An arginine projecting from a helix lies at the center of this site on YopT, an uncharacterized protein from the SPbeta prophage of Bacillus subtilis. The binder is an antibody Fv. All structures and binding effects here are predictions, not measurements, and may be mistaken.

Target: MAGYLNNIALNLEIVLKNKADSPEVSETLVTRICENLLLSKEVSFLKADGSVENFKLSDMEYEITNTEELPE

Starting antibody: VH: QVQLVQSGAEVKKPGASVKVSCKASGYTFTDYLMHWVRQAPGQGLEWMGYIYPYNGKTKYNEKFKGKATMTSDTSASTAYMELSSLRSDDTAVYYCARFPDYPHRALGYWGQGTTVTVSS VL: DIVMTQSPSTLSASVGDRVTITCKASQSIEDFVAWYQQKPGKAPKLLISDADDLQSGVPSRFSGSGSGTEFTLTISSLQPDDFATYFCQQHVLMTYTFGQGTKLEIK

This is the structural model for those sequences.
């Protein structure tokens, strides 16, 4: 019986909220958070049934796809 | 204790290349980014880019894309920076540097610097 | 890019003086500013991170302040060992930018 290594790519859409003086500053602060995430070696998913599943990360990429001002 | 020990000074002619090394000790080499910073004579500090030895991923300052190539050898705990197609304005001191302990954003540990001189 | 603008470029002072160096950011960066000391022929030494967080082993006469776009480094009573060049740096992003430096000279 042979062993196999499988690489998979997941695409996740995440919403981050912050306070900032401008859209430019807001995106800068989000970029800082994302830069820290790129240093991660593992990711954990908490599933709806309360179970947790861990995966080893080989790589991560991100893109800010939307920045909008929240209502007061 | 964290130490970053760089290779010795280099004198090169225009058009040549140079490879600077940075040997790390006192920590888990793959846990931290390794940054490279240059300082031209009498000038300020200029960030060049980083490598993440964990997966080999790099990020470059746009100014140095195509000029600098950053690599690492995890078995030797050593980061490298190669500069290609050297010109006289590449004359500078080149530093490797690493974050301090968490939170790891400023540059708390520095190599001693490697002077690269490019002259005809 | 986040531009860091330092002033003054050169500062002459005497032992015992209180000195202040200023750094301005081109956009708001909260408190993510570091200050470095560099002596001729030596690598920079980190003094302060996060605008006011004094690094271990750095004398208490050094202090930092500011948030948003304006930041200061203060030396409360200048000592002979403090004559050096000082740089500010934004560390909000790992694509770092540095101020141009302030040379602190003995008067």
């Amino acid at each position: 019986m042979a062993g196999y290594l499988n690489n998979i790519a997941l695409n996740l859409e995440i919403v981050l909220k912050n306070k900032a003086d401008s859209p430019e500053v807001s995106e800068t602060l989000v970029t800082r958070i994302c830069e820290n995430l790129l240093l991660s070696k593992e990711v954990s998913f908490l599933k709806a049934d309360g179970s947790v599943e861990n995966f080893k990360l080989s790589d991560m990429e991100y893109e800010i796809t939307n920045t909008e001002e929240l209502p007061e | 204790q964290v130490q970053l020990v760089q290779s010795g000074a280099e004198v090169k002619k225009p058009g040549a290349s140079v490879k600077v090394s940075c040997k790390a000790s006192g920590y888990t080499f793959t846990d931290y980014l390794m940054h490279w910073v240059r300082q031209a004579p009498g000038q300020g500090l200029e960030w060049m880019g980083y490598i993440y030895p964990y997966n080999g991923k790099t990020k470059y300052n746009e100014k140095f894309k195509g000029k600098a190539t950053m690599t690492s050898d995890t078995s030797a705990s050593t980061a490298y920076m190669e500069l290609s197609s050297l010109r006289s304005d590449d004359t500078a001191v080149y530093y490797c540097a690493r974050f301090p302990d968490y939170p790891h954003r400023a540059l708390g540990y520095w190599g001693q610097g490697t002077t690269v001189t490019v002259s005809s | 890019d986040i531009v860091m603008t330092q002033s003054p470029s050169t500062l002459s002072a005497s032992v015992g003086d209180r000195v202040t160096i200023t750094c301005k950011a081109s956009q708001s960066i909260e408190d993510f500013v570091a200050w470095y000391q560099q002596k001729p022929g030596k690598a920079p030494k980190l003094l302060i991170s996060d605008a006011d967080d004094l690094q271990s082993g750095v004398p208490s006469r050094f202090s930092g302040s500011g948030s948003g776009t304006e930041f200061t480094l203060t030396i409360s009573s200048l000592q002979p060992d403090d004559f050096a060049t000082y740089f500010c740096q934004q560390h909000v992003l790992m694509t770092y930018t540095f101020g141009q430096g302030t040379k602190l000279e003995i008067k």

Antibody residues carry H: or L: for the heavy or light chain, target residues have no prefix, and numbering is sequential along each chain. At the start, the light chain and CDR-H3 meet the helix around that arginine, R32, while CDR-H1 and CDR-H2 reach L39, K41 and the loop around D59. Each mutant is built on and compared with the reference, the best design so far.

What does H:K57T/H:R105Y/L:V92A do to the starting design?

Result: Predicted affinity is about the same, and the reference stays. In CDR-H2, H:T57 hydrogen-bonds to D59 but loses the lysine's salt bridge there and its bond to the M60 backbone. In CDR-H3, H:Y105 gives up a salt bridge with E35, but removes a positive charge beside R32, packs against R32 and N36, and still bonds to N36. L:A92 keeps its backbone bond to R32 without valine's packing on T28 and R32. Gains and losses may cancel.

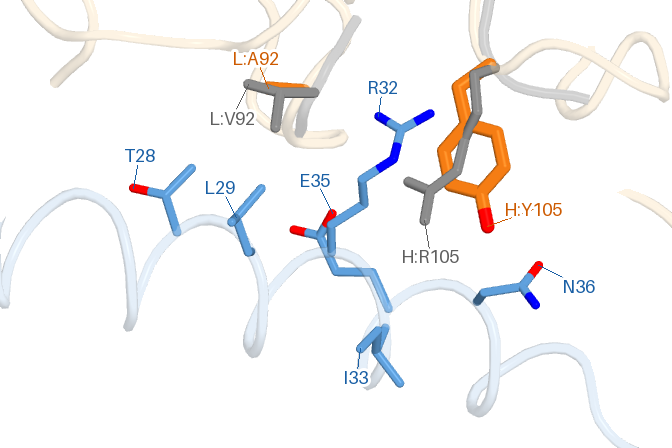
H:R105Y and L:V92A near T28, R32, E35 and N36, with old side chains gray, new ones orange and target residues blue. Only one of the repeated predictions is pictured each time, with dashes for its possible hydrogen bonds; a bond that most other predictions lack is treated as absent in the text.

How does H:R105Y/L:E30G/L:F32Y fare?

Result: It underperforms in silico and is dropped. In the reference, L:E30 and L:F32 of CDR-L1 rest against L29 and R32 respectively, and H:R105 pairs with E35. The mutant cannot be placed reliably on the target, so its contacts are unknown. Glycine removes a packing side chain and may loosen the loop, but no mutation is isolated here.

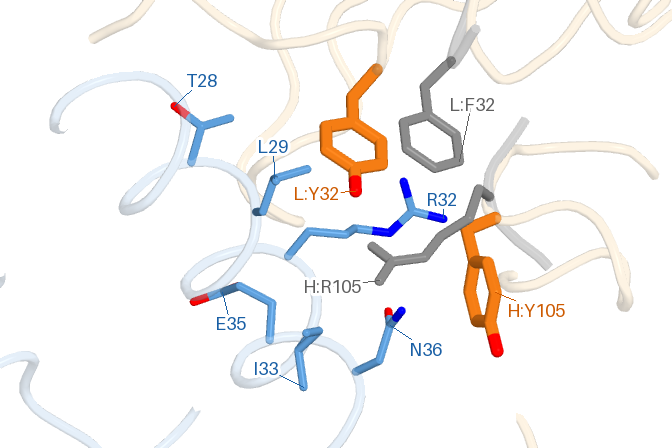
H:R105Y and L:F32Y beside L29, R32, E35 and N36.

What follows from H:K57L alone?

Result: Predicted affinity is far lower, so lysine stays. H:K57 lies against D59, forms a salt bridge with it and donates a hydrogen bond to the M60 backbone. Leucine can supply neither polar interaction, and no dependable pose emerges. Since threonine is tolerated in the first mutant, this acidic loop probably needs a polar partner, though not necessarily a charged one.

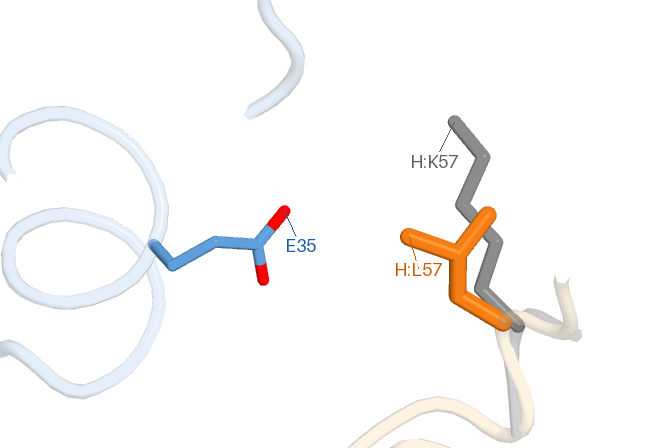
H:K57L with E35 drawn and the old binder laid onto the new pose.

How does H:H104L/L:F32E/L:M94N compare with the reference?

Result: The calculation strongly disfavors it, and it is discarded. H:H104 has no steady target contact, whereas L:F32 packs against R32 and L:M94 against E35. Making both light-chain residues polar may remove useful cover from those long side chains, even though glutamate could in principle pair with R32. The mutant's pose is too uncertain to check this.

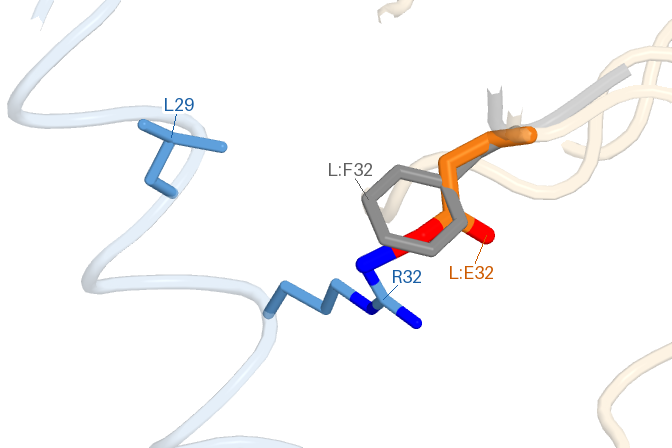
L:F32E beside L29 and R32.

What is the effect of L:H91S in CDR-L3?

Result: The mutant underperforms by a wide margin in silico, and histidine is retained. L:H91 bonds to R32 through its backbone, which serine also has, yet the mutant finds no convincing pose. That contact alone does not explain the loss. The ring may support the loop shape that presents the backbone to R32.

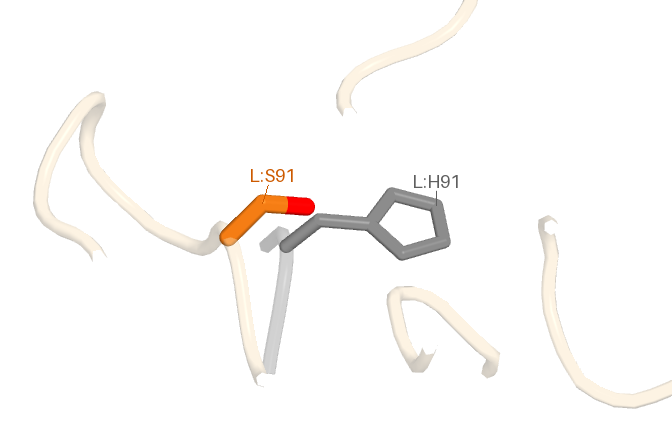
L:H91S with the old binder laid onto the new pose and no target residue near enough to draw.

What happens with H:F99G/L:F32Y/L:M94L?

Result: Predicted affinity is higher, and this mutant becomes the reference. L:Y32 packs against R32 as phenylalanine does, and L:L94 preserves both the packing and the backbone bond to E35. Neither H:F99 nor H:G99 touches the target steadily. Elsewhere, L:Q27 gains packing and a hydrogen bond with E24. The loops may settle differently, but the credit belongs to the set.

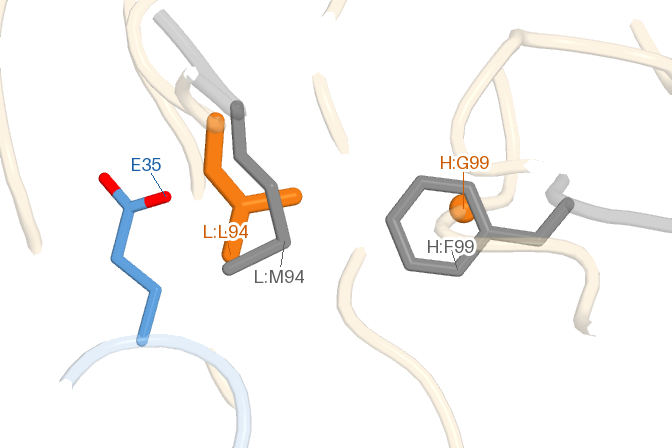
L:M94L and H:F99G with E35.

How does the calculation treat H:P100L/L:Y96L?

Result: It favors the pair, and both mutations are carried forward. H:P100 rests on L39 in the reference, while H:L100 makes no lasting contact, and neither does L:Y96 or L:L96. The contacts do not account for the gain, which might arise from loop shape or packing within the antibody.

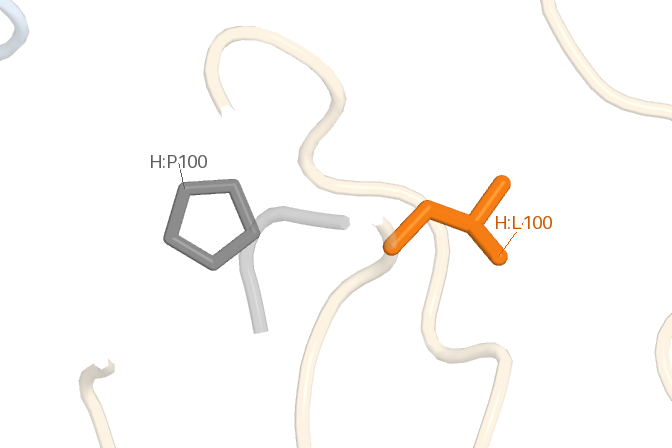
H:P100L with the old binder superimposed on the new pose and no target residue in drawing range.

What does L:L93N do?

Result: Predicted affinity is lower, and the reference stands. L:L93 spreads across T28, T31, R32 and E35, which asparagine only grazes. H:R105 also loses its packing on R32. New polar contacts, from H:T30 to K41 and H:K59 to E35, apparently cannot replace a nonpolar side chain fitted against the helix.

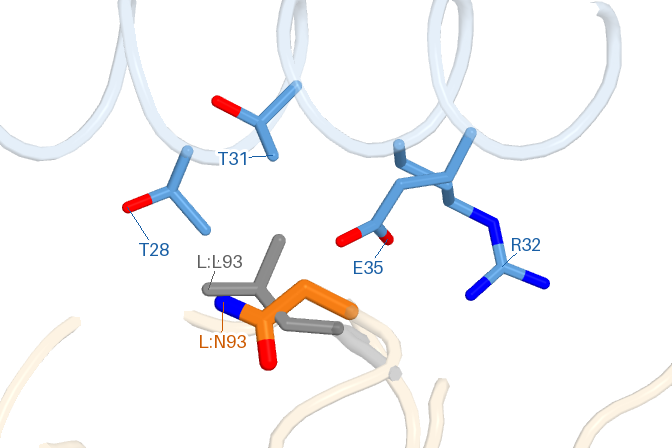
L:L93N among T28, T31, R32 and E35.

Where does H:M34I/H:K57R rank?

Result: It is roughly level with the reference in silico and is not adopted. H:R57 keeps the D59 salt bridge and the M60 backbone bond, loses the reference's salt bridge to E61, and packs against L38 instead of D59. Neither H:M34 nor H:I34 has a steady contact. Arginine appears to be a workable partner for the acidic loop.

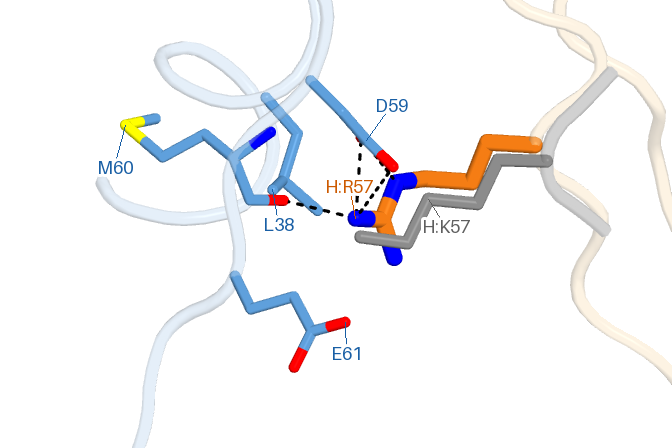
H:K57R with L38, D59, M60 and E61.

What comes of L:L94Y?

Result: The calculation slightly favors it, making it the new reference. Tyrosine keeps the backbone bond and packing at E35 and also reaches L39. Covering that hydrophobic side chain plausibly supplies the small gain. Meanwhile, H:N55 gains a hydrogen bond to D59, and H:K57 stops packing against it.

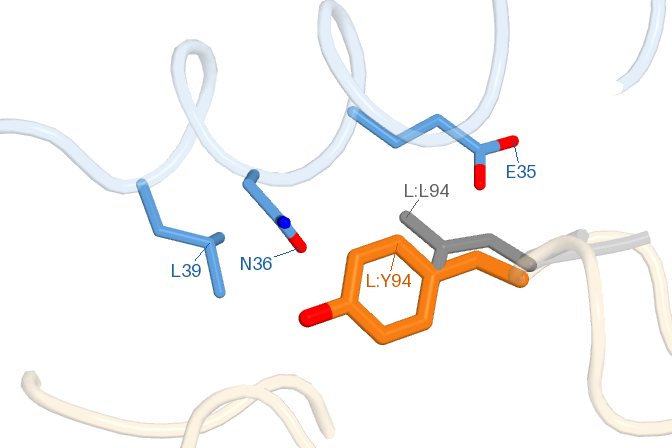
L:L94Y beside E35, N36 and L39.

How does H:K57Y/L:L93D perform?

Result: Predicted affinity is much lower, and neither mutation is kept. Tyrosine cannot reproduce the salt bridges from H:K57 to D59 and E61, while aspartate puts a negative charge where L:L93 packs next to E35. Either could be costly, but the mutant has no trustworthy pose and their effects cannot be separated.

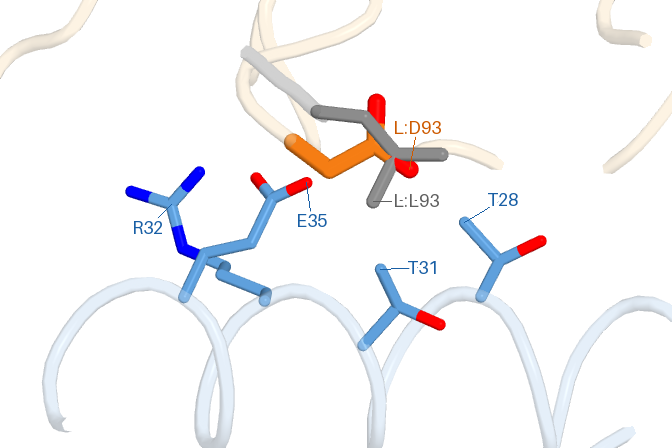
L:L93D with T28, T31, R32 and E35.

What happens when L:V92W introduces a large ring?

Result: The calculation heavily disfavors it, so valine remains. Tryptophan keeps the backbone bond to R32 and packs against L29 and R32 instead of T28. Although the heavy chain gains some packing, H:Y52 and H:N55 lose their bonds to the L39 and S58 backbones, and H:Y102 no longer packs against N36. The bulk may shift the whole antibody, disturbing distant contacts.

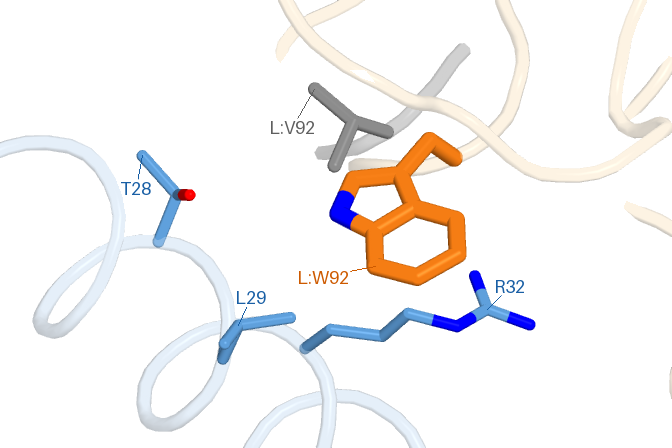
L:V92W near T28, L29 and R32.

What is the net effect of H:G99A/H:R105Y/L:Y94L?

Result: Predicted affinity is essentially unchanged, and the reference holds. H:Y105 packs along R32, E35 and N36 and hydrogen-bonds to N36 and the R32 backbone, shedding both the E35 salt bridge and the like charge beside R32. L:L94 does not reach L39, H:A99 has no steady contact, and H:K57 loses its bridge to E61. The tyrosine's packing may offset these losses.

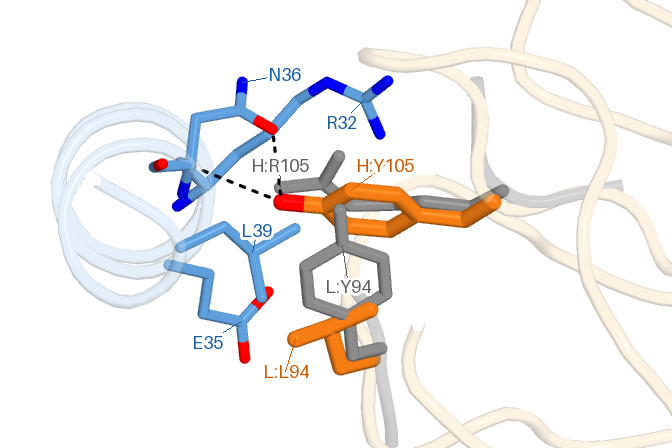
H:R105Y and L:Y94L with R32, E35, N36 and L39.

How do the charge changes in H:N55K/H:R105E play out?

Result: The mutant underperforms in silico and is set aside. Glutamate might seem a match for R32, but H:E105 keeps none of the arginine's contacts, perhaps because E35 repels it. H:K55 bonds to the L38 and S40 backbones in place of asparagine's bonds to S58 and D59, and H:Y54 loses its bond to the L57 backbone. Either mutation could be responsible.

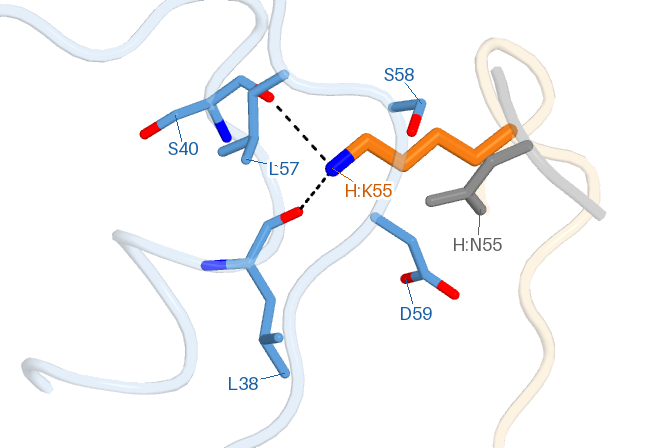
H:N55K among L38, S40, L57, S58 and D59.

What does the reversion L:Y32F do?

Result: The calculation has no clear preference, so tyrosine stays. Both rings pack against R32, suggesting that the aromatic face matters more than the hydroxyl. By inference, the outcomes of the earlier mutants containing L:F32Y owe more to their other mutations.

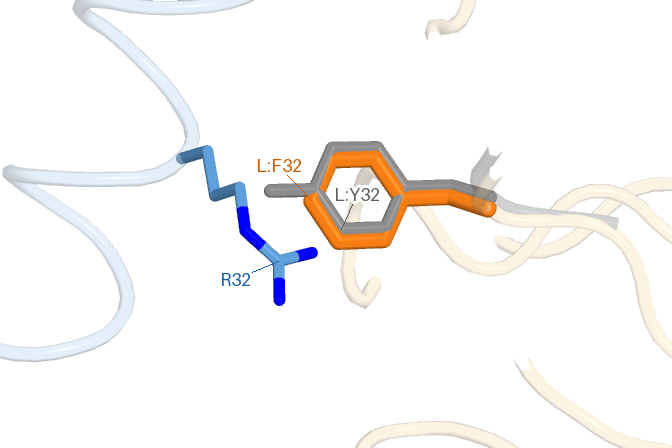
L:Y32F beside R32.

How does L:L93K fare?

Result: Predicted affinity is lower, and leucine is kept. Lysine still lies against T28 and T31 but loses R32 and E35, while H:Y54 and H:N55 lose their hydrogen bonds to the loop from L57 to D59. As with asparagine, a polar side chain seems a poor substitute for leucine's branched, nonpolar surface.

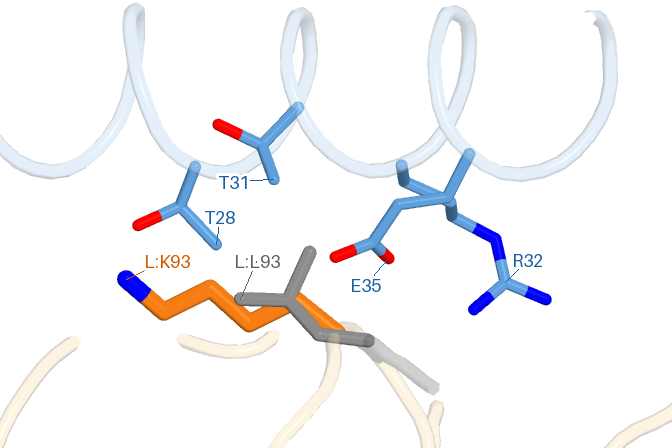
L:L93K near T28, T31, R32 and E35.

The overall best design is the reference established by L:L94Y, which differs from the start by H:F99G/H:P100L/L:F32Y/L:M94Y/L:Y96L. Its predicted affinity is far higher than the starting antibody's, and its interface is modelled with moderate confidence.

Final antibody: VH: QVQLVQSGAEVKKPGASVKVSCKASGYTFTDYLMHWVRQAPGQGLEWMGYIYPYNGKTKYNEKFKGKATMTSDTSASTAYMELSSLRSDDTAVYYCARGLDYPHRALGYWGQGTTVTVSS VL: DIVMTQSPSTLSASVGDRVTITCKASQSIEDYVAWYQQKPGKAPKLLISDADDLQSGVPSRFSGSGSGTEFTLTISSLQPDDFATYFCQQHVLYTLTFGQGTKLEIK

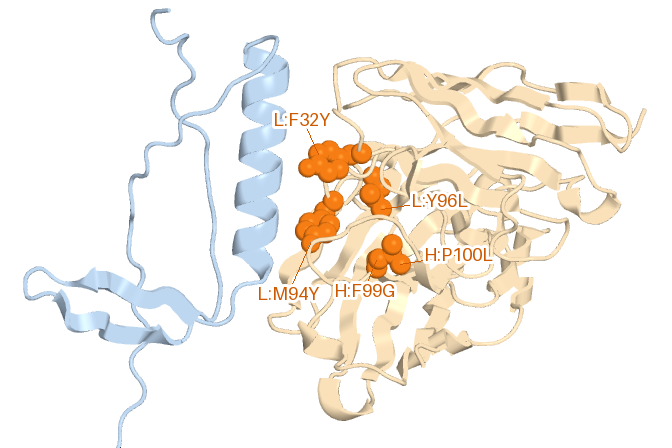
The whole final complex, with the target pale blue, the binder pale orange and side chains that differ from the start as orange spheres.

On the helix, the predictions favor closely fitted nonpolar and aromatic side chains: phenylalanine or tyrosine at L:32 against R32, leucine at L:93 across T28, T31, R32 and E35, and, by a slight margin, tyrosine at L:94 reaching L39. CDR-L3 also bonds to R32 and E35 through its backbone, and does best with histidine at L:91 and a compact residue at L:92. Arginine at H:105 spans R32, E35 and N36, with tyrosine a plausible alternative, while H:L33, H:Y52 and H:Y102 cover L39.

On the target's loops, the favored design pairs H:D31 with K41, keeps the hydrogen bonds of H:Y54 and H:N55, and offers D59 a polar partner at H:57, such as lysine or arginine. It also includes H:G99, H:L100 and L:L96, which make no steady target contact and whose individual worth is unresolved. The calculation argues against leucine at H:57, serine at L:91, a bulky ring at L:92 and polar or charged residues at L:93. Acidic residues at L:32 or H:105, beside R32, also look unpromising, though that evidence comes only from combined mutations.